User: My target is L-rhamnose mutarotase from Bacteroides thetaiotaomicron: MKREAFKMYLKPGYEAEYEKRHAAIWPELKALLSKNGVSDYSIYWDKETNILFAFQKTEGEGGSQDLGNTEIVQKWWDYMADIMEVNPDNSPVSIPLPEVFHMD

The starting binder is this nanobody: EVQLVESGGGLVQPGGSLRLSCAASGFTISEYAMSWVRQAPGKGLEWIGRIYTDGDTYYNPSLESLVTISRDNSKNTLYLQMNSLRAEDTATYYCARYGEDGSYSGGNYLGYWGQGTTVTVSS

Co-folded model of the target and the binder:
């Protein structure tokens, strides 16, 4: 079991919409994440910077940000792109964060 | 070896139409999502749209009324139809395929790119 963290960037004024869309996360996307060993997945919003900080546990070789070859993830990107900063392939800008401390 | 070769670029008048082709080799295009991306001179990359393996498409909202992505699986070829072209559509146009393992690298998931074809919209 590995712990992974990354950050993404929300467009200003879209925090409520971001929360709303994730409250209605597509069942197929949730199932894909679970099937690929992603659990304990939380996203925190920093109001001052509009940065989204994501944390998850993974059982496999990768996490949620390593499923970009799957169509359900690509459809989720396209659905979310209007409220997030995106790359030239319409995926969210995503920056991995190294773990510097952990306590059981 | 995965290769993508764009063609069909050239000079076109404002208001005109153009269809770009992307010939794929080394893989079957219906098995991977693919995108068109463009870069105007001196500008950054701009995403045009995506075609999924099921044939559904999604477009950059700013371009949606002007572009259509399609493919011909028997020719292993992706197309970009562009209509009502404007001077601001002058750019190099690339087709790209997503990588096999879903890895994020260099700020995107597009693992294979063609060399591009240049479209110039000028009277």
């Amino acid at each position: 079991m590995k712990r992974e963290a990354f950050k993404m960037y929300l467009k200003p004024g879209y925090e409520a919409e971001y929360e709303k869309r994730h409250a209605a996360i597509w069942p197929e996307l949730k199932a894909l994440l679970s099937k690929n060993g992603v659990s304990d997945y939380s996203i925190y919003w920093d109001k001052e910077t509009n940065i989204l900080f994501a944390f998850q546990k993974t059982e496999g070789e990768g996490g949620s940000q390593d499923l970009g070859n799957t169509e359900i993830v690509q459809k989720w990107w396209d659905y979310m792109a209007d409220i997030m900063e995106v790359n030239p392939d319409n995926s969210p800008v995503s920056i991995p964060l190294p773990e510097v401390f952990h306590m059981d | 070896e995965v290769q993508l070769v764009e063609s069909g670029g050239g000079l076109v008048q404002p208001g005109g139409s153009l269809r770009l082709s992307c010939a794929a080799s080394g893989f079957t295009i219906s098995e991977y999502a693919m995108s068109w991306v463009r870069q105007a001179p001196g500008k950054g990359l701009e995403w045009i749209g995506r075609i999924y393996t099921d044939g559904d498409t999604y477009y950059n909202p700013s371009l949606e009324s002007l572009v259509t992505i399609s493919r011909d699986n028997s020719k292993n070829t992706l197309y970009l139809q562009m209509n009502s072209l404007r001077a601001e559509d002058t750019a190099t146009y690339y087709c790209a395929r997503y990588g096999e393992d879903g890895s994020y690298s260099g700020g995107n998931y597009l693992g294979y790119w063609g060399q591009g074809t240049t479209v110039t919209v000028s009277s």

How does it sit?

Model: Every structure and outcome here is a computational prediction, not a measurement. Numbering is sequential along each chain, with no antibody scheme.

CDR2 faces a target helix: binder R50, Y52 and Y58 engage target D78, while binder T53 and D54 meet target E71 and K75. CDR3 reaches the target loops around N69 and D89, with binder Y109 against target W77. Framework L45 and W47 rest on target P88.

User: How does the first trial, G102K, alter recognition of the target?

Model: Predicted recognition worsens. This CDR3 glycine skims the target loop from Q65 to N69, and with lysine the binder cannot be placed reliably. A long side chain may not fit there.

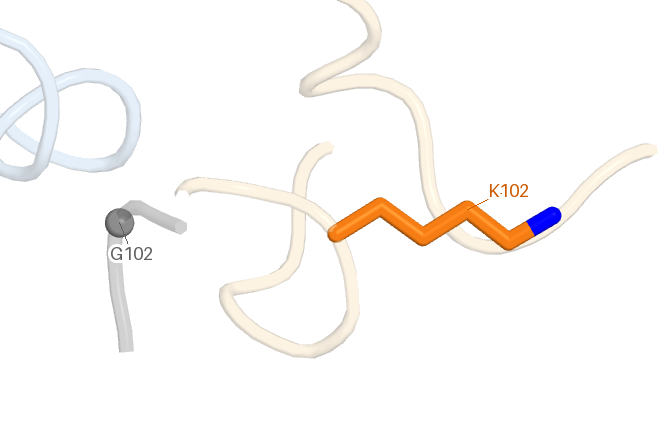
G102K, with the old binder overlaid on the new pose; close-ups show old side chains in gray, new ones in orange and target residues in blue, though none is near enough here. Each close-up shows one of several predicted models, with close polar atoms joined by dashes; the text goes by what most predictions agree on, which may be fewer bonds.

User: Which binds more tightly, D101H or the baseline?

Model: The baseline, still the starting design, is predicted to. Binder D101 only grazes target D66 and N69, yet histidine leaves the pose uncertain. Such light contacts don't explain the loss.

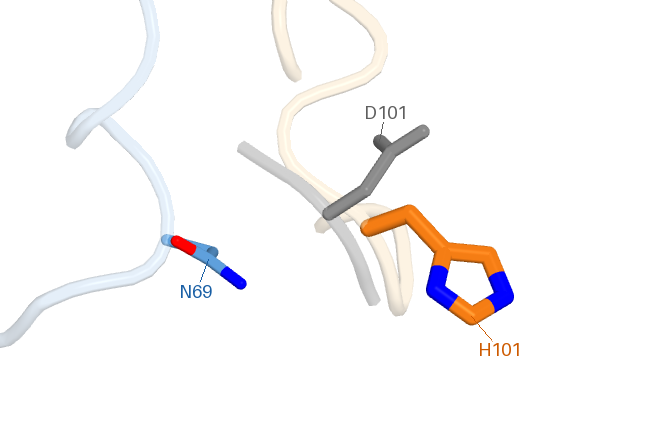
D101H, with target N69.

User: Where does L110F land relative to the baseline?

Model: Above it in the predictions, so it becomes the baseline. Both side chains lie against target D89 from CDR3. The ring may fit that surface better, although it gains no new partner.

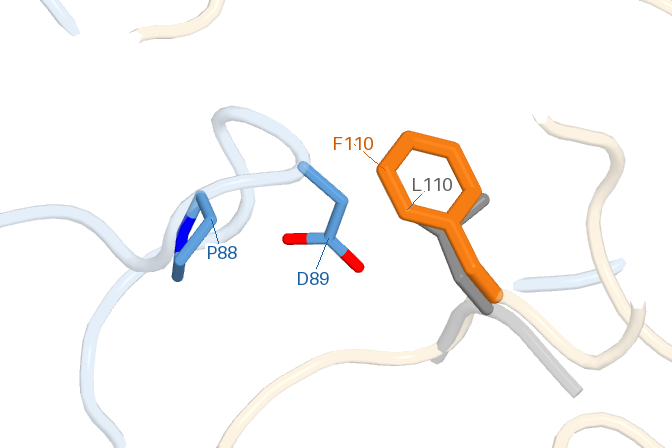
L110F, with target P88 and D89.

User: How does Y98A affect recognition?

Model: Modelled recognition is about unchanged, so the baseline stays. Removing this CDR3 ring gives up packing on target Q74 and D89. The pose shifts, and new contacts, including binder Y58 against target W26, may compensate.

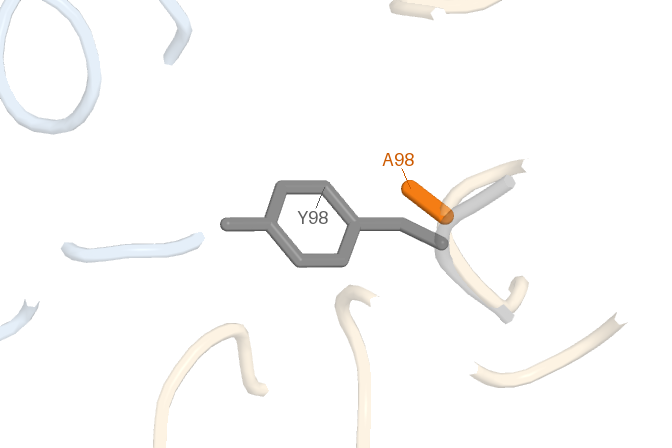
Y98A, with the old binder overlaid on the new pose.

User: Compare S103K with the baseline: which binds more tightly?

Model: Neither; the predictions look equivalent, and the mutation is set aside. Neither serine nor lysine holds a steady target contact from this CDR3 position, while contacts elsewhere are both gained and lost.

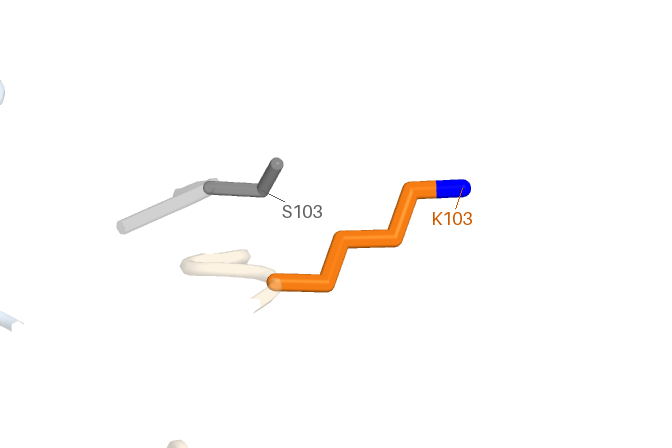
S103K, with no target residue close enough to draw.

User: Where does A33N+T53H+Y109F land?

Model: Below the baseline, as computed. N33 in CDR1 gains a hydrogen bond to target Q74, but binder H53 loses the backbone bond to target E71. Binder F109 still meets target W77 but lacks the hydroxyl that bonds to target Q65's backbone. Either loss could matter; the trial doesn't separate them.

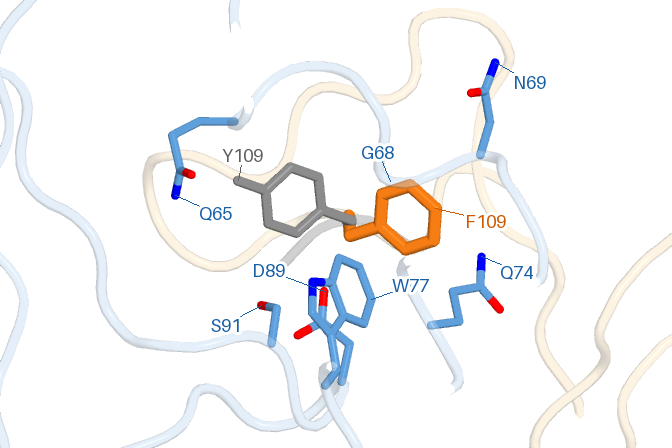
Y109F, with target residues including Q65, W77 and D89.

User: What does R50H+G102Q+Y104S do to recognition?

Model: Predicted recognition worsens sharply, leaving no dependable pose. In the baseline, binder R50 forms a salt bridge with target D78 and bonds to target D89's backbone, while binder Y104 bonds to target N87. Shorter replacements may not reach, but blame cannot be assigned among the three mutations.

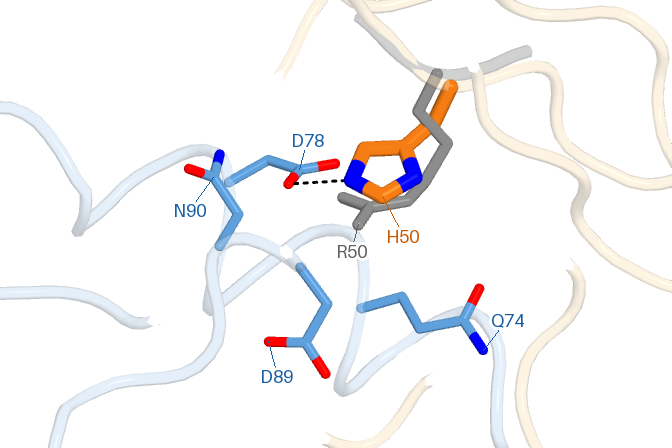
R50H, with target Q74, D78, D89 and N90.

User: Which binds more tightly, F110Y or the baseline?

Model: They look equivalent in the predictions, so phenylalanine stays. Either ring rests against target D89, and the added hydroxyl finds no hydrogen-bond partner on the target.

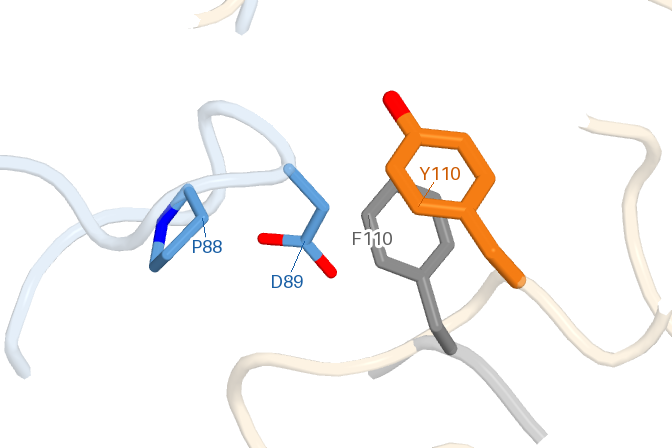
F110Y, with target P88 and D89.

User: Where does D54E+Y98L+F110Y land?

Model: It is predicted to fall below the baseline. Binder E54 keeps the negative charge but loses the salt bridge to target K75, and binder L98 touches target Q74 but no longer D89. Binder Y110 gains a bond to target P88's backbone. Since F110Y alone is neutral, the other mutations or their combination with it seem likelier causes.

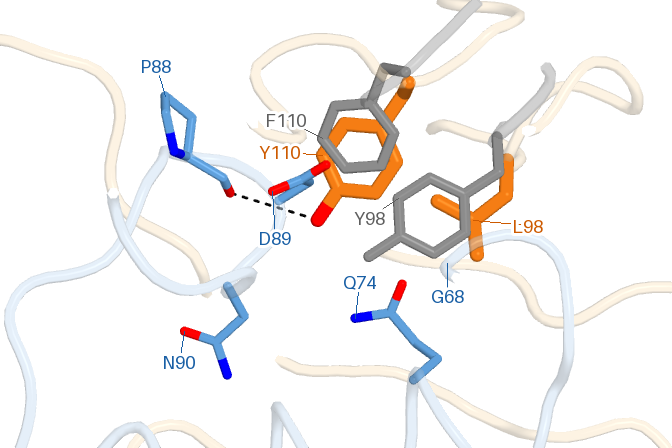
Y98L+F110Y, with target residues including Q74, P88 and D89.

User: How does Y52R alter recognition?

Model: Computed recognition is far worse, with no trustworthy pose. Binder Y52 lies along E71 and K75 of the target helix and hydrogen-bonds to its D78. Arginine might seem suited to those acids, but it probably sacrifices the ring's fit and brings positive charge near K75.

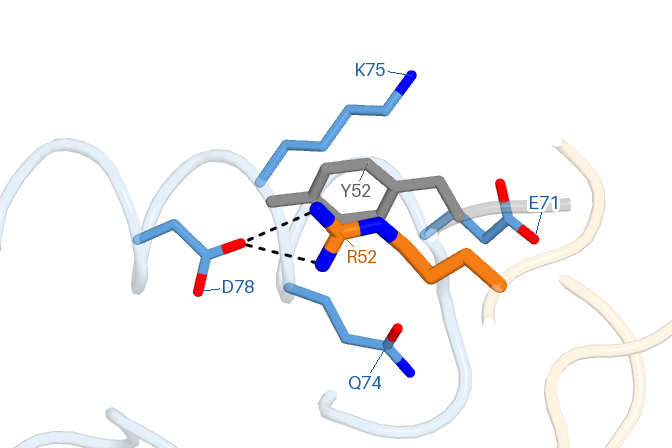
Y52R, with target E71, Q74, K75 and D78.

User: Which binds more tightly, R50Y+G107I+Y109G or the baseline?

Model: The baseline, by a wide predicted margin; the variant has no reliable placement. It removes binder R50's charge beside target D78 and binder Y109's ring against target G68, W77 and S91. It also adds bulk where binder G107 skirts target N87 and P88. Any of these could contribute.

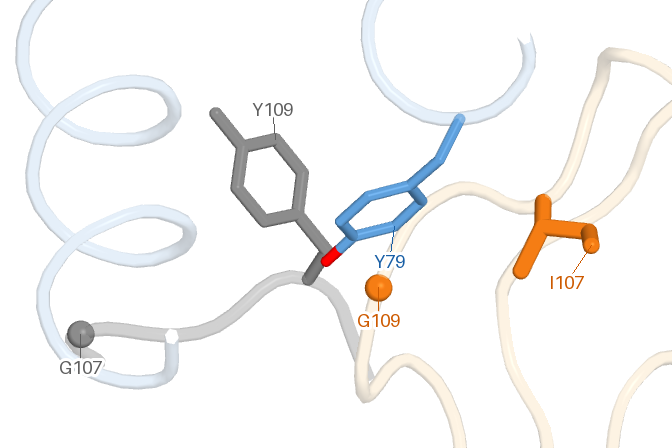
G107I+Y109G, with target Y79 and the old binder overlaid on the new pose.

User: Where does R50N+E100A+D101N land?

Model: Below the baseline in the predictions, with a shifted pose. Binder N50 hydrogen-bonds to target D78, but the salt bridge and the link to target D89 are gone. Binder A100 loses the backbone bond to target N69, which binder N101 only brushes. Weaker anchoring is plausible, though no mutation is isolated.

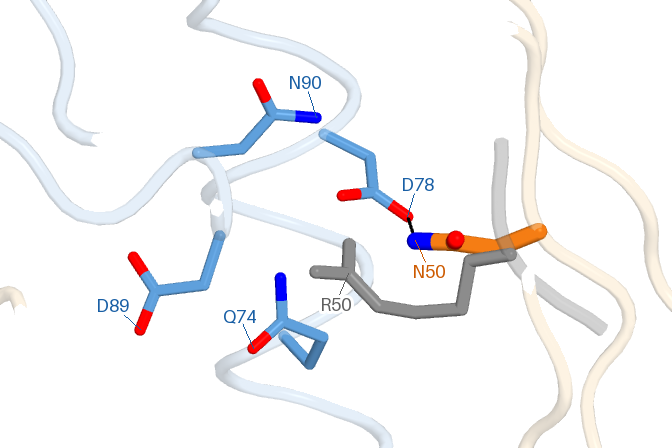
R50N, with target Q74, D78, D89 and N90.

User: How does D54S alter recognition?

Model: Predicted recognition improves greatly, making this the new baseline. Binder D54 forms a salt bridge with target K75 but also sits near the negatively charged target E71. Small, neutral serine only grazes E71, and binder Y98 gains packing on target N69. Relieving the repulsion apparently outweighs losing the bridge.

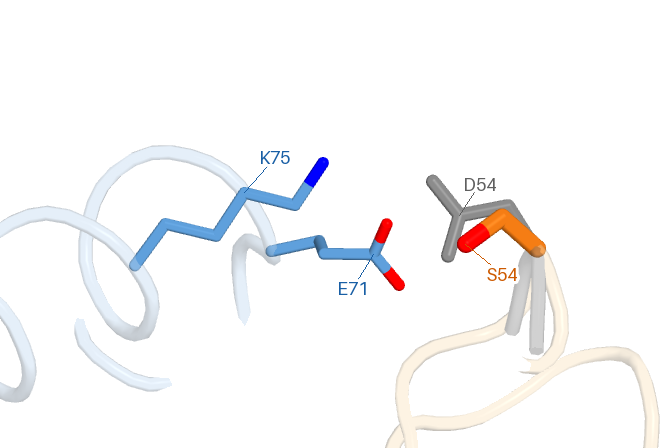
D54S, with target E71 and K75.

User: Which binds more tightly, S105T or that baseline?

Model: Neither has a clear predicted edge, so serine stays. Binder S105 in CDR3 touches target P96, whereas threonine holds no steady contact, suggesting that this one matters little.

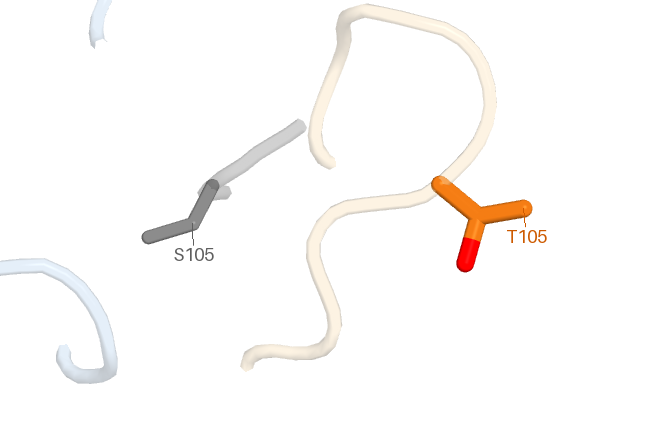
S105T, with the old binder overlaid on the new pose.

User: Where does Y98R land?

Model: On par, as modelled, so it isn't kept. Arginine retains packing on target G68 and W77, bonds to G68's backbone and turns a hydrogen bond with target D89 into a salt bridge. Lost packing on target N69 and Q74 may cancel those gains.

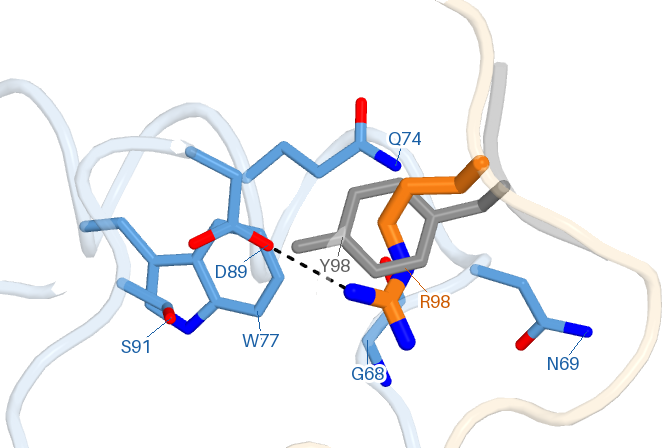
Y98R, with target residues including G68, W77 and D89.

User: What does Y58R+Y98A+S103K do to recognition?

Model: Predicted recognition improves, and all three mutations enter the baseline. Binder R58 keeps tyrosine's contacts with target D78, and its charge may suit that acidic area. Binder A98 retains only the packing on target N69. Binder K103 replaces serine's hydrogen bond to target D66 with packing and a salt bridge, and binder G102 gains a backbone-to-backbone bond with target L67. Y98A and S103K are each neutral on an earlier baseline, and Y58R is untested alone, so credit belongs to the combination.

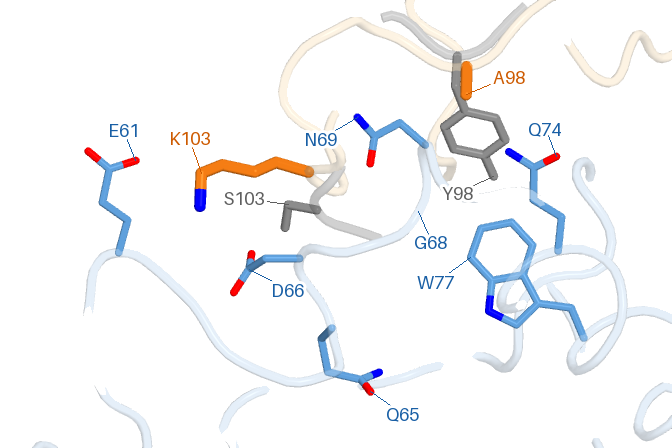
Y98A+S103K, with target residues including D66, N69 and Q74.

User: Which binds more tightly, F110L or the baseline?

Model: Their predicted binding looks equivalent, so phenylalanine stays. Leucine still meets target D89, though binder Y109 loses its packing on target Q65. The contacts don't explain why phenylalanine's earlier advantage disappears.

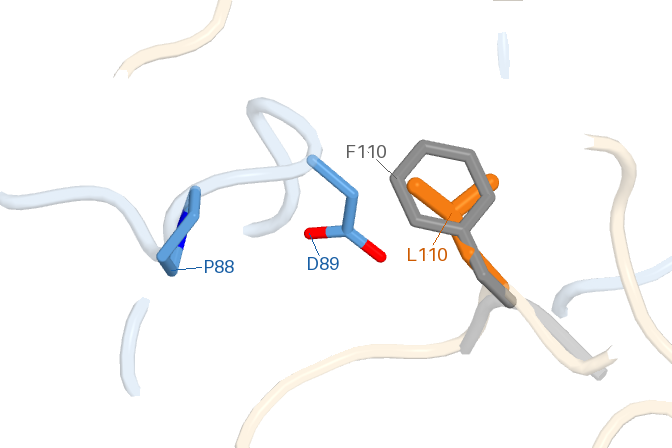
F110L, with target P88 and D89.

User: Which design is best overall?

Model: D54S+Y58R+Y98A+S103K+L110F, which has a confidently modelled interface and is predicted to be far better than the start: EVQLVESGGGLVQPGGSLRLSCAASGFTISEYAMSWVRQAPGKGLEWIGRIYTSGDTRYNPSLESLVTISRDNSKNTLYLQMNSLRAEDTATYYCARAGEDGKYSGGNYFGYWGQGTTVTVSS

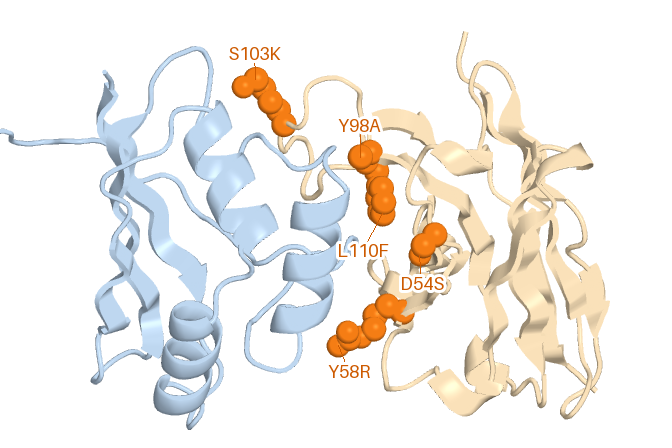
The final complex, with the target pale blue, the binder pale orange and side chains that differ from the start as orange spheres.

User: What does this target want from a binder?

Model: The predictions favor gripping the target helix around D78 together with the loops around N69 and D89. On the binder, that means arginine at 50 to link target D78 and D89, tyrosine at 52 along the helix, threonine at 53 against target E71, and tyrosine at 109 to reach target Q65 and W77. Of these, only position 52 is tested alone.

They also favor a small, neutral side chain at binder 54 and glycine at 102, where the two backbones meet. Positive residues at binder 58 and 103, beside target D78 and D66, help as a set with alanine at 98. Position 98 tolerates quite different side chains, and 110 accepts leucine or an aromatic ring, with phenylalanine ahead in one setting.

They disfavor an acid beside target E71, arginine at binder 52, histidine at 101, lysine at 102, and combinations that replace binder R50 or Y109.